User: How does a binder grip a site where acidic side chains and exposed backbone lie among small hydrophobic patches? The target is a glutamine amidotransferase domain-containing protein from Bdelloidea, and the binder is a nanobody, numbered sequentially along its chain.

Target sequence: MLTKGSTSIMDNCMGYDFATEITFMPNATDSRLFGKNAPKSVLKYLQEEPVTANFHNYCMRPENFTADLTLSNFYKILSISEDLENKTFISTIESQKYPIFGVQWHPEKNGFEWRPNTTIPHSKNAVTVMQYMANFFTDQGKFISLLFFQ

Starting nanobody: QVQLVESGGGSVQAGGSLRLSCAASGSIFSIRIMGWFRQAPGKEREGVAALLTYAGSTYYADSVKGRFTVSLDNAKNTVYLQMNSLKPEDTALYYCAASVYYTKRFFNEDYIKYWGQGTQVTVSA

Here is the predicted structure of the unmutated complex.
Amino acid sequence: MLTKGSTSIMDNCMGYDFATEITFMPNATDSRLFGKNAPKSVLKYLQEEPVTANFHNYCMRPENFTADLTLSNFYKILSISEDLENKTFISTIESQKYPIFGVQWHPEKNGFEWRPNTTIPHSKNAVTVMQYMANFFTDQGKFISLLFFQ
Amino acid sequence: QVQLVESGGGSVQAGGSLRLSCAASGSIFSIRIMGWFRQAPGKEREGVAALLTYAGSTYYADSVKGRFTVSLDNAKNTVYLQMNSLKPEDTALYYCAASVYYTKRFFNEDYIKYWGQGTQVTVSA
Repeated sequence: MLTKGSTSIMDNCMGYDFATEITFMPNATDSRLFGKNAPKSVLKYLQEEPVTANFHNYCMRPENFTADLTLSNFYKILSISEDLENKTFISTIESQKYPIFGVQWHPEKNGFEWRPNTTIPHSKNAVTVMQYMANFFTDQGKFISLLFFQ
Repeated sequence: QVQLVESGGGSVQAGGSLRLSCAASGSIFSIRIMGWFRQAPGKEREGVAALLTYAGSTYYADSVKGRFTVSLDNAKNTVYLQMNSLKPEDTALYYCAASVYYTKRFFNEDYIKYWGQGTQVTVSA
């Protein structure tokens, strides 16, 4: 389940229609999303290439997240990016306890949304990142189903 | 869909100054980074200066820091490269470049979508 942030912690940001890299937090390699089963190539592409498409006018800033103990006790920040005004925003989060993940970026657009006059990344590496994200979220559904059968 | 036209190149003696201009036209709202590259005879093309079009932040190659200044005139959609204290090793074909990506790798040519035709700068000893 993706948790919606409250409007009190979301700032206006210049986040509409751009592709950028992400910066991993030190703990990201211990996460379920970006840990042992994530291909090193996917992690490299995310850090080094502008493969994350952003289409948002509001951002969660790290300082606002940290100040909200309900959010920071439930989620950990996995990655950050900079908006078009070069201000930091949270790009990826994961629940501390549950298989719940949040992304500000749109991995699904890389392979499926070809629109003129947008900056959606369609490179081979951008599609590889999209495929990893899709496969990961699909596998989480199968994993949850197996737990219910126990 | 974006055209970039450079001007302002020429010959100058060492220690002199030149100002390059790059006028952008077309669907320019998609441009996130504008900058300048150069290619000296017999060398690979290299990044010189970059500007984030929304934030206004500027970045420079080490070889030109303190001597070159990149700037943007939003009203004219024109990027400038003010080159001061020119040296013979600054002699090159200078290209205006634009990226639609908001990348930290602003001197990586793989992310440049639009190039100008180039303008020659020659610095004599």

Expert: It has to cover the hydrophobic patches while giving partners to the polar groups it strips of water. Here CDR3 does most of the touching, with CDR1 and CDR2 alongside. The structures and binding effects that follow may be plausible, but all are computed rather than measured.

User: Each step is compared with the current lead, initially the starting nanobody. Does Arg32→Asn in CDR1 damage the interface?

Expert: Yes, predicted binding suffers badly. Arg32 hydrogen-bonds to the backbone of the target's Asp17 and rests against its Leu84. The variant has no reliable pose, so its contacts are unknown, but asparagine is probably too short to do both jobs.

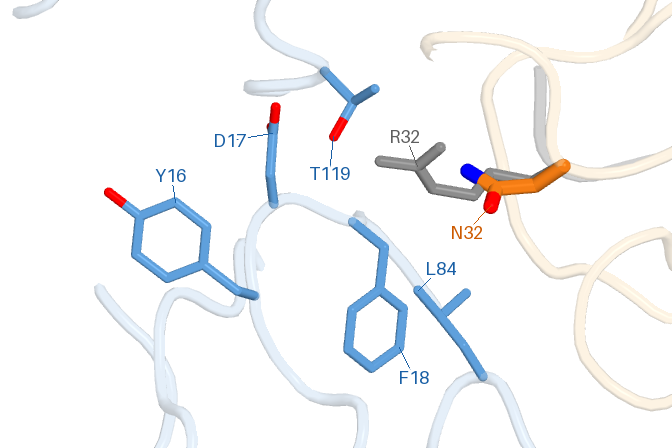
Arg32→Asn, overlaid on the earlier pose near target Asp17 and Leu84, with the old side chain gray, the new one orange and target residues blue. Each close-up shows one of several predicted models, with close polar atoms joined by dashes; the text counts only contacts that most of the models share.

User: Is the effect of Tyr101→His in CDR3 positive, negative or null?

Expert: Strongly negative, by prediction. Tyr101 lies against the target's Ala19, Pro50 and Pro121, a nonpolar patch. The histidine variant cannot be placed with confidence; its smaller, more polar ring may suit that patch poorly.

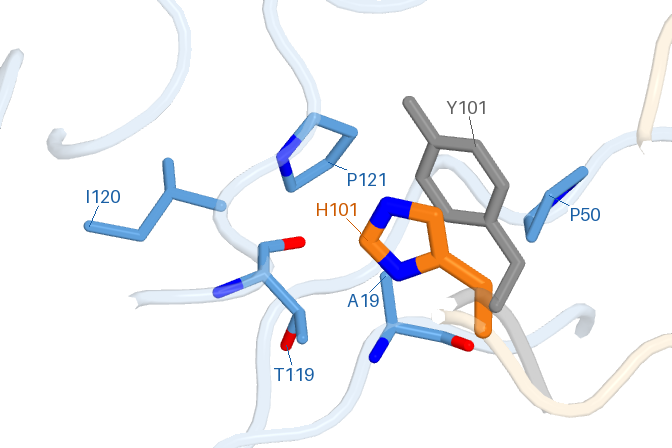
Tyr101→His, overlaid on the earlier pose near target Ala19, Pro50 and Pro121.

User: Could Tyr102→Lys, next along the loop, boost affinity?

Expert: Yes, it is predicted to boost binding, and this becomes the current lead. Like tyrosine, lysine touches the target's Phe18, Glu82, Asp83 and Leu84, bonds through its backbone to Ala19 and Thr20, and hydrogen-bonds to Asn86. It gives up packing on Thr20 and bonds to the Asp83 and Asn86 backbones, but the binder's Ala55 and Ser57 gain contacts with Asn86. A flexible, positive side chain plausibly suits this acidic corner.

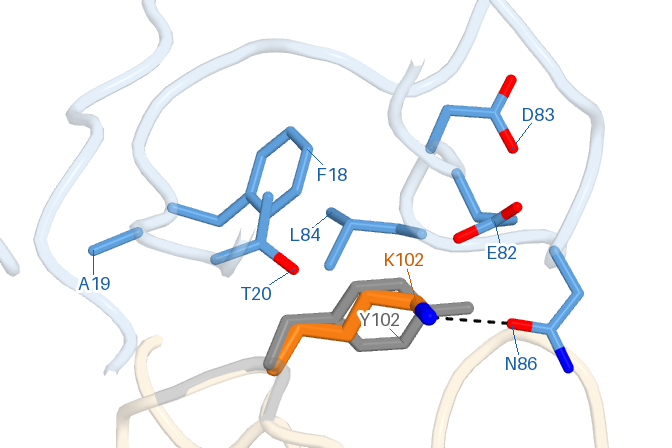
Tyr102→Lys with target Phe18, Glu82, Asp83, Leu84 and Asn86.

User: Would you expect Tyr54→Phe in CDR2, together with Tyr101→Ala, to loosen the hold?

Expert: Yes, the modelled hold loosens, so neither is kept. Phe54 still touches the target's Met14 and Leu84, whereas Ala101 keeps Pro50 but loses Ala19 and Pro121. The missing ring is the likelier cause, though the pairing prevents a firm assignment.

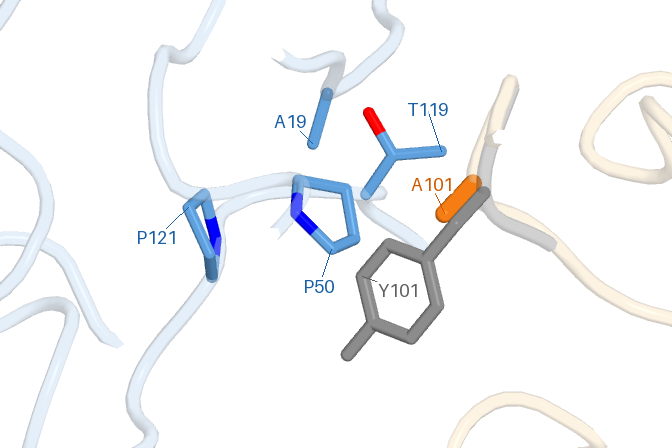
Tyr101→Ala with target Ala19, Pro50 and Pro121.

User: How does the Tyr101→Phe variant bind compared with the current lead?

Expert: About equally well in the prediction, so the lead keeps tyrosine. Phenylalanine covers the same Ala19, Pro50 and Pro121 on the target, although the binder's Lys102 slips off Glu82. The ring seems to matter more than its hydroxyl.

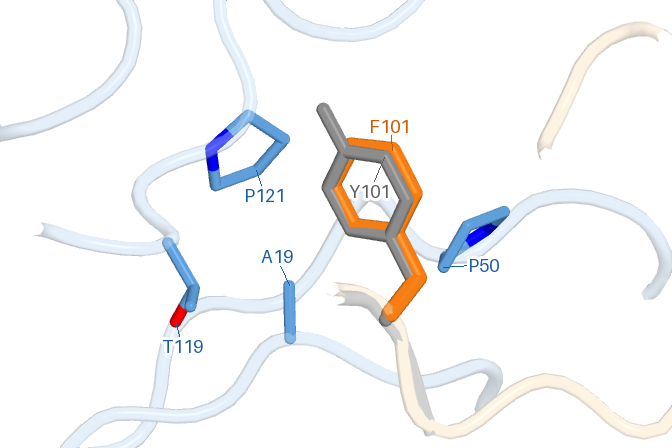
Tyr101→Phe with target Ala19, Pro50 and Pro121.

User: Does Lys102→Ala harm the interface?

Expert: Yes, computed binding falls sharply. Alanine retains the backbone bonds and touches the target's Phe18, but cannot reach Glu82, Asp83, Leu84 or Asn86. The binder's Ala55 and Ser57 also lose Asn86, and Tyr101 loses Pro121. A new salt bridge from its Lys104 to Glu82 apparently cannot compensate.

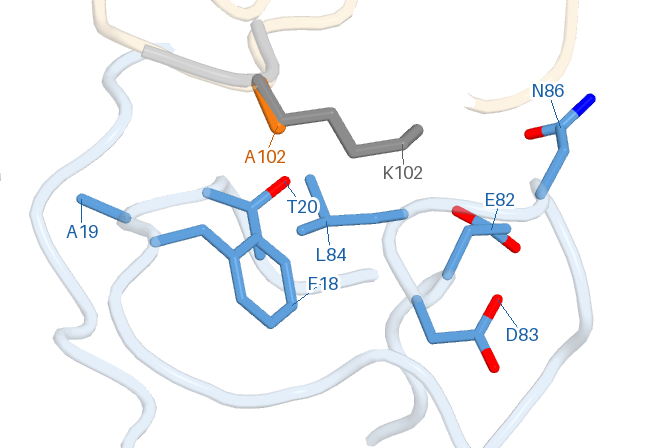
Lys102→Ala with target Phe18, Glu82, Asp83, Leu84 and Asn86.

User: Is Ala55→Leu in CDR2 positive, negative or null for affinity?

Expert: The predicted effect is heavily negative. Leucine still touches the target's Glu85 and Asn86, but the backbone-to-backbone hydrogen bond with Leu84 disappears. The binder's Ser57 and Lys104 lose their bonds to Asn86 and Thr23, even as Lys102 trades packing on Glu82 for a salt bridge. The added bulk probably holds the loop away from the target.

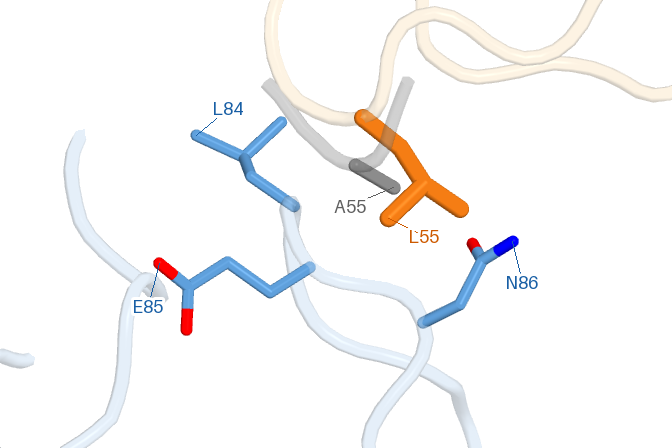
Ala55→Leu with target Leu84, Glu85 and Asn86.

User: Could Ser30→Asn in CDR1, combined with Tyr54→Val, strengthen binding?

Expert: Yes, predicted binding improves, and both changes enter the current lead. Ser30 only grazes the target's Thr119, while asparagine settles against it and hydrogen-bonds to the Asn117 backbone. Val54 keeps Leu84 and gives up Met14. The new bond is an appealing explanation, but neither change can be credited separately.

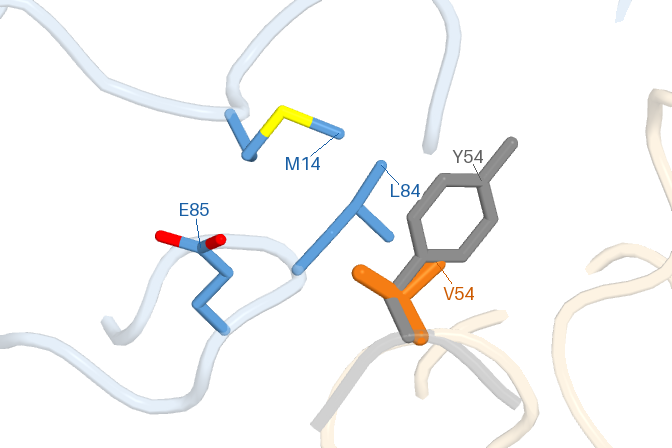
Tyr54→Val with target Met14, Leu84 and Glu85.

User: Would you expect Phe106→Pro in CDR3 to loosen the hold?

Expert: No, it is predicted to tighten it, and the proline is carried forward. Neither residue touches the target steadily, so contacts do not explain the gain. Proline restricts the backbone and might help the loop keep its binding shape.

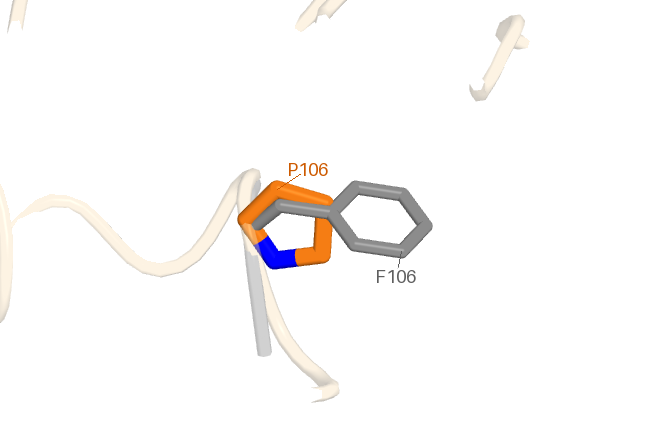
Phe106→Pro, with no target residue close enough to be drawn.

User: How does Arg105→Lys in CDR3 compare with the current lead?

Expert: It is expected to bind about as well, and arginine stays. Both residues lie against the target's Glu48 and hydrogen-bond to its backbone, so either long, positive side chain seems adequate.

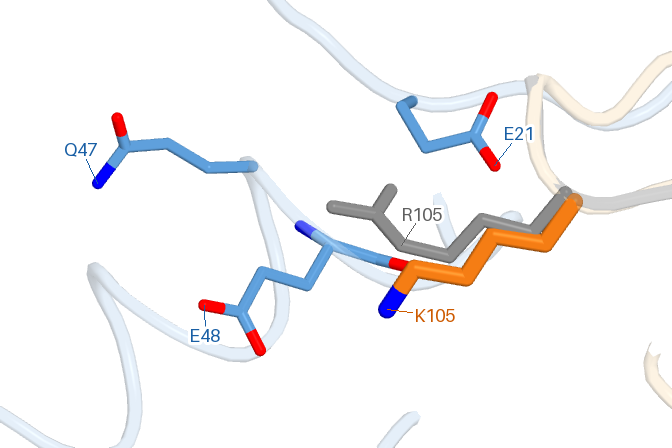
Arg105→Lys with target Glu21, Gln47 and Glu48.

User: Does Tyr101→Gly damage the interface?

Expert: Yes, predicted binding suffers severely. Glycine merely brushes the target's Ala19 and loses Pro50 and Pro121, while the binder's Lys104 stops packing against Glu21. Removing the side chain uncovers the patch and may also make the loop too flexible.

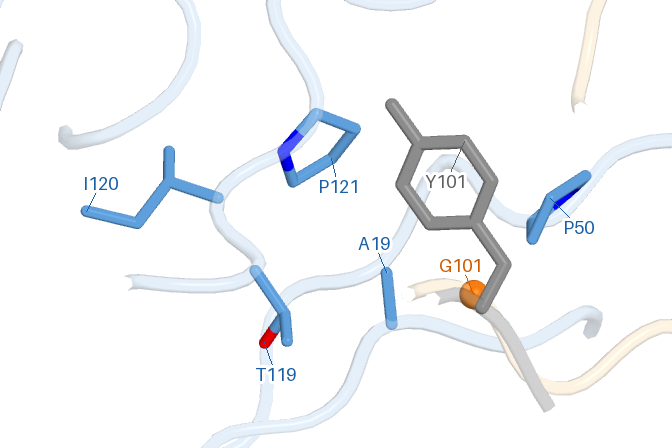
Tyr101→Gly with target Ala19, Pro50 and Pro121.

User: What about Phe29→Leu in CDR1 with Lys113→Arg in CDR3: positive, negative or null?

Expert: Essentially null in the prediction, so neither is adopted. Position 29 has no lasting target contact either way. Lys113 only skims the target's Asn117 and Thr118, whereas arginine bonds to the Thr118 backbone and the binder's Tyr114 gains a bond to Asn117. Such bonds may do little more than replace bonds to water.

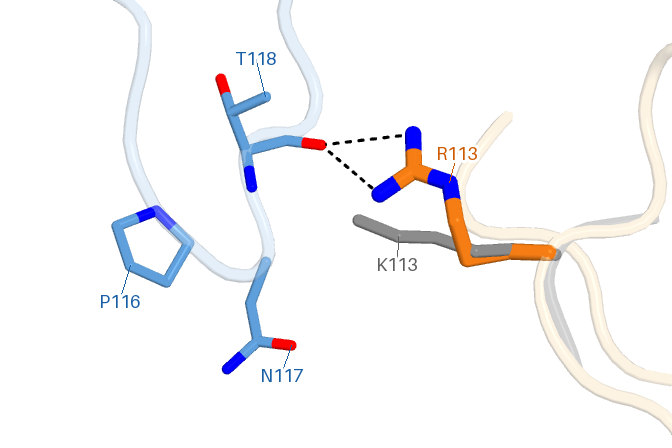
Lys113→Arg with target Pro116, Asn117 and Thr118.

User: Could Phe29→Ser together with Lys102→Leu raise affinity?

Expert: No, the pair is predicted to reduce binding and is dropped. Position 29 again makes no steady contact. In the current lead, Lys102 forms a salt bridge with the target's Glu82. Leucine keeps Phe18, Leu84 and the backbone bonds but loses that bridge, Asp83 and Asn86. The binder's Lys104 takes up Glu82, while Ala55 loses Asn86. The lost polar contacts probably matter, though Ser29 could contribute.

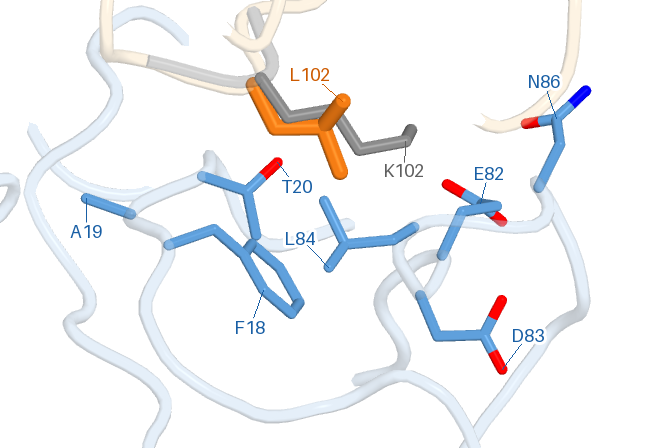
Lys102→Leu with target Phe18, Glu82, Asp83, Leu84 and Asn86.

User: Would Tyr101→Trp loosen the hold?

Expert: Yes, the computed hold weakens. Tryptophan keeps the target's Ala19, Pro50 and Pro121 and adds both packing and a backbone hydrogen bond at Thr119. Those contacts do not account for the decline; perhaps the larger ring fits only with strain.

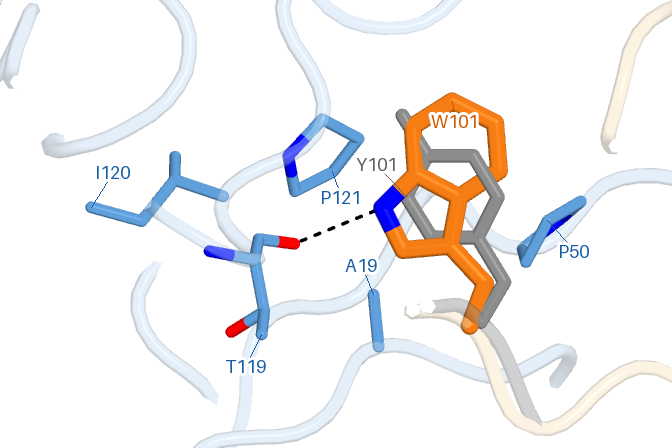
Tyr101→Trp with target Ala19, Pro50, Thr119 and Pro121.

User: How does the Lys102→Asn variant bind compared with the current lead?

Expert: Far more weakly, by prediction. Asparagine preserves the backbone bonds and contact with the target's Phe18 and Leu84, but loses Glu82, Asp83 and Asn86. The binder's Lys104 also stops packing against Glu21. Polarity alone seems insufficient without the reach that lysine and tyrosine share.

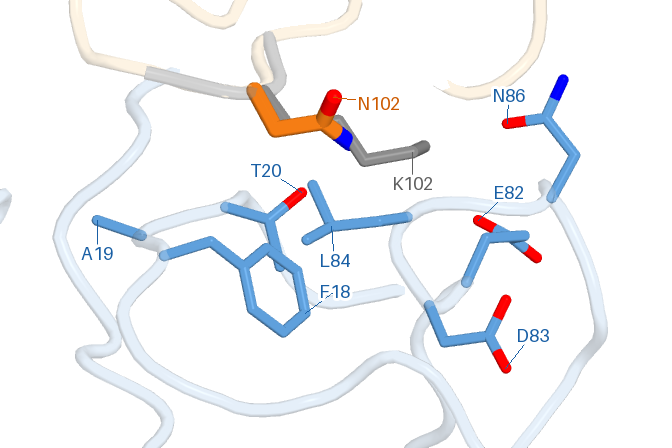
Lys102→Asn with target Phe18, Glu82, Asp83, Leu84 and Asn86.

User: Which design comes out best overall?

Expert: The one carrying Ser30→Asn, Tyr54→Val, Tyr102→Lys and Phe106→Pro. It has a confidently modelled interface and is predicted to bind far better than the starting nanobody.

Final sequence: QVQLVESGGGSVQAGGSLRLSCAASGSIFNIRIMGWFRQAPGKEREGVAALLTVAGSTYYADSVKGRFTVSLDNAKNTVYLQMNSLKPEDTALYYCAASVYKTKRPFNEDYIKYWGQGTQVTVSA

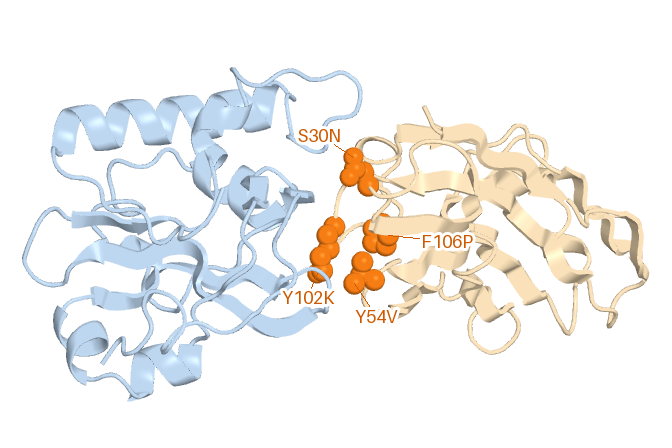
The whole final complex, with the target pale blue, the binder pale orange and side chains that differ from the start as orange spheres.

User: What does this target want from a binder?

Expert: The predictions favor an interface centred on CDR3. Binder position 101 does best with a six-membered aromatic ring, tyrosine or phenylalanine, over the target's Ala19, Pro50 and Pro121. Position 102 favors lysine, whose backbone bonds to Ala19 and Thr20 while its long, charged side chain reaches Glu82, Asp83 and Asn86. The binder's Thr103 and Lys104 hydrogen-bond to Glu21, though neither is varied here. Position 105 accepts arginine or lysine beside Glu48, and proline is favored at 106.

In the other loops, the predictions favor Arg32 reaching the target's Asp17 backbone, a small residue at 55 that lets the backbone meet Leu84, and Asn30 with Val54 as a pair. They argue against shortening 32 or 102, adding bulk at 55, and putting histidine, tryptophan or a tiny residue at 101. Extra contacts alone are no guarantee of better predicted binding.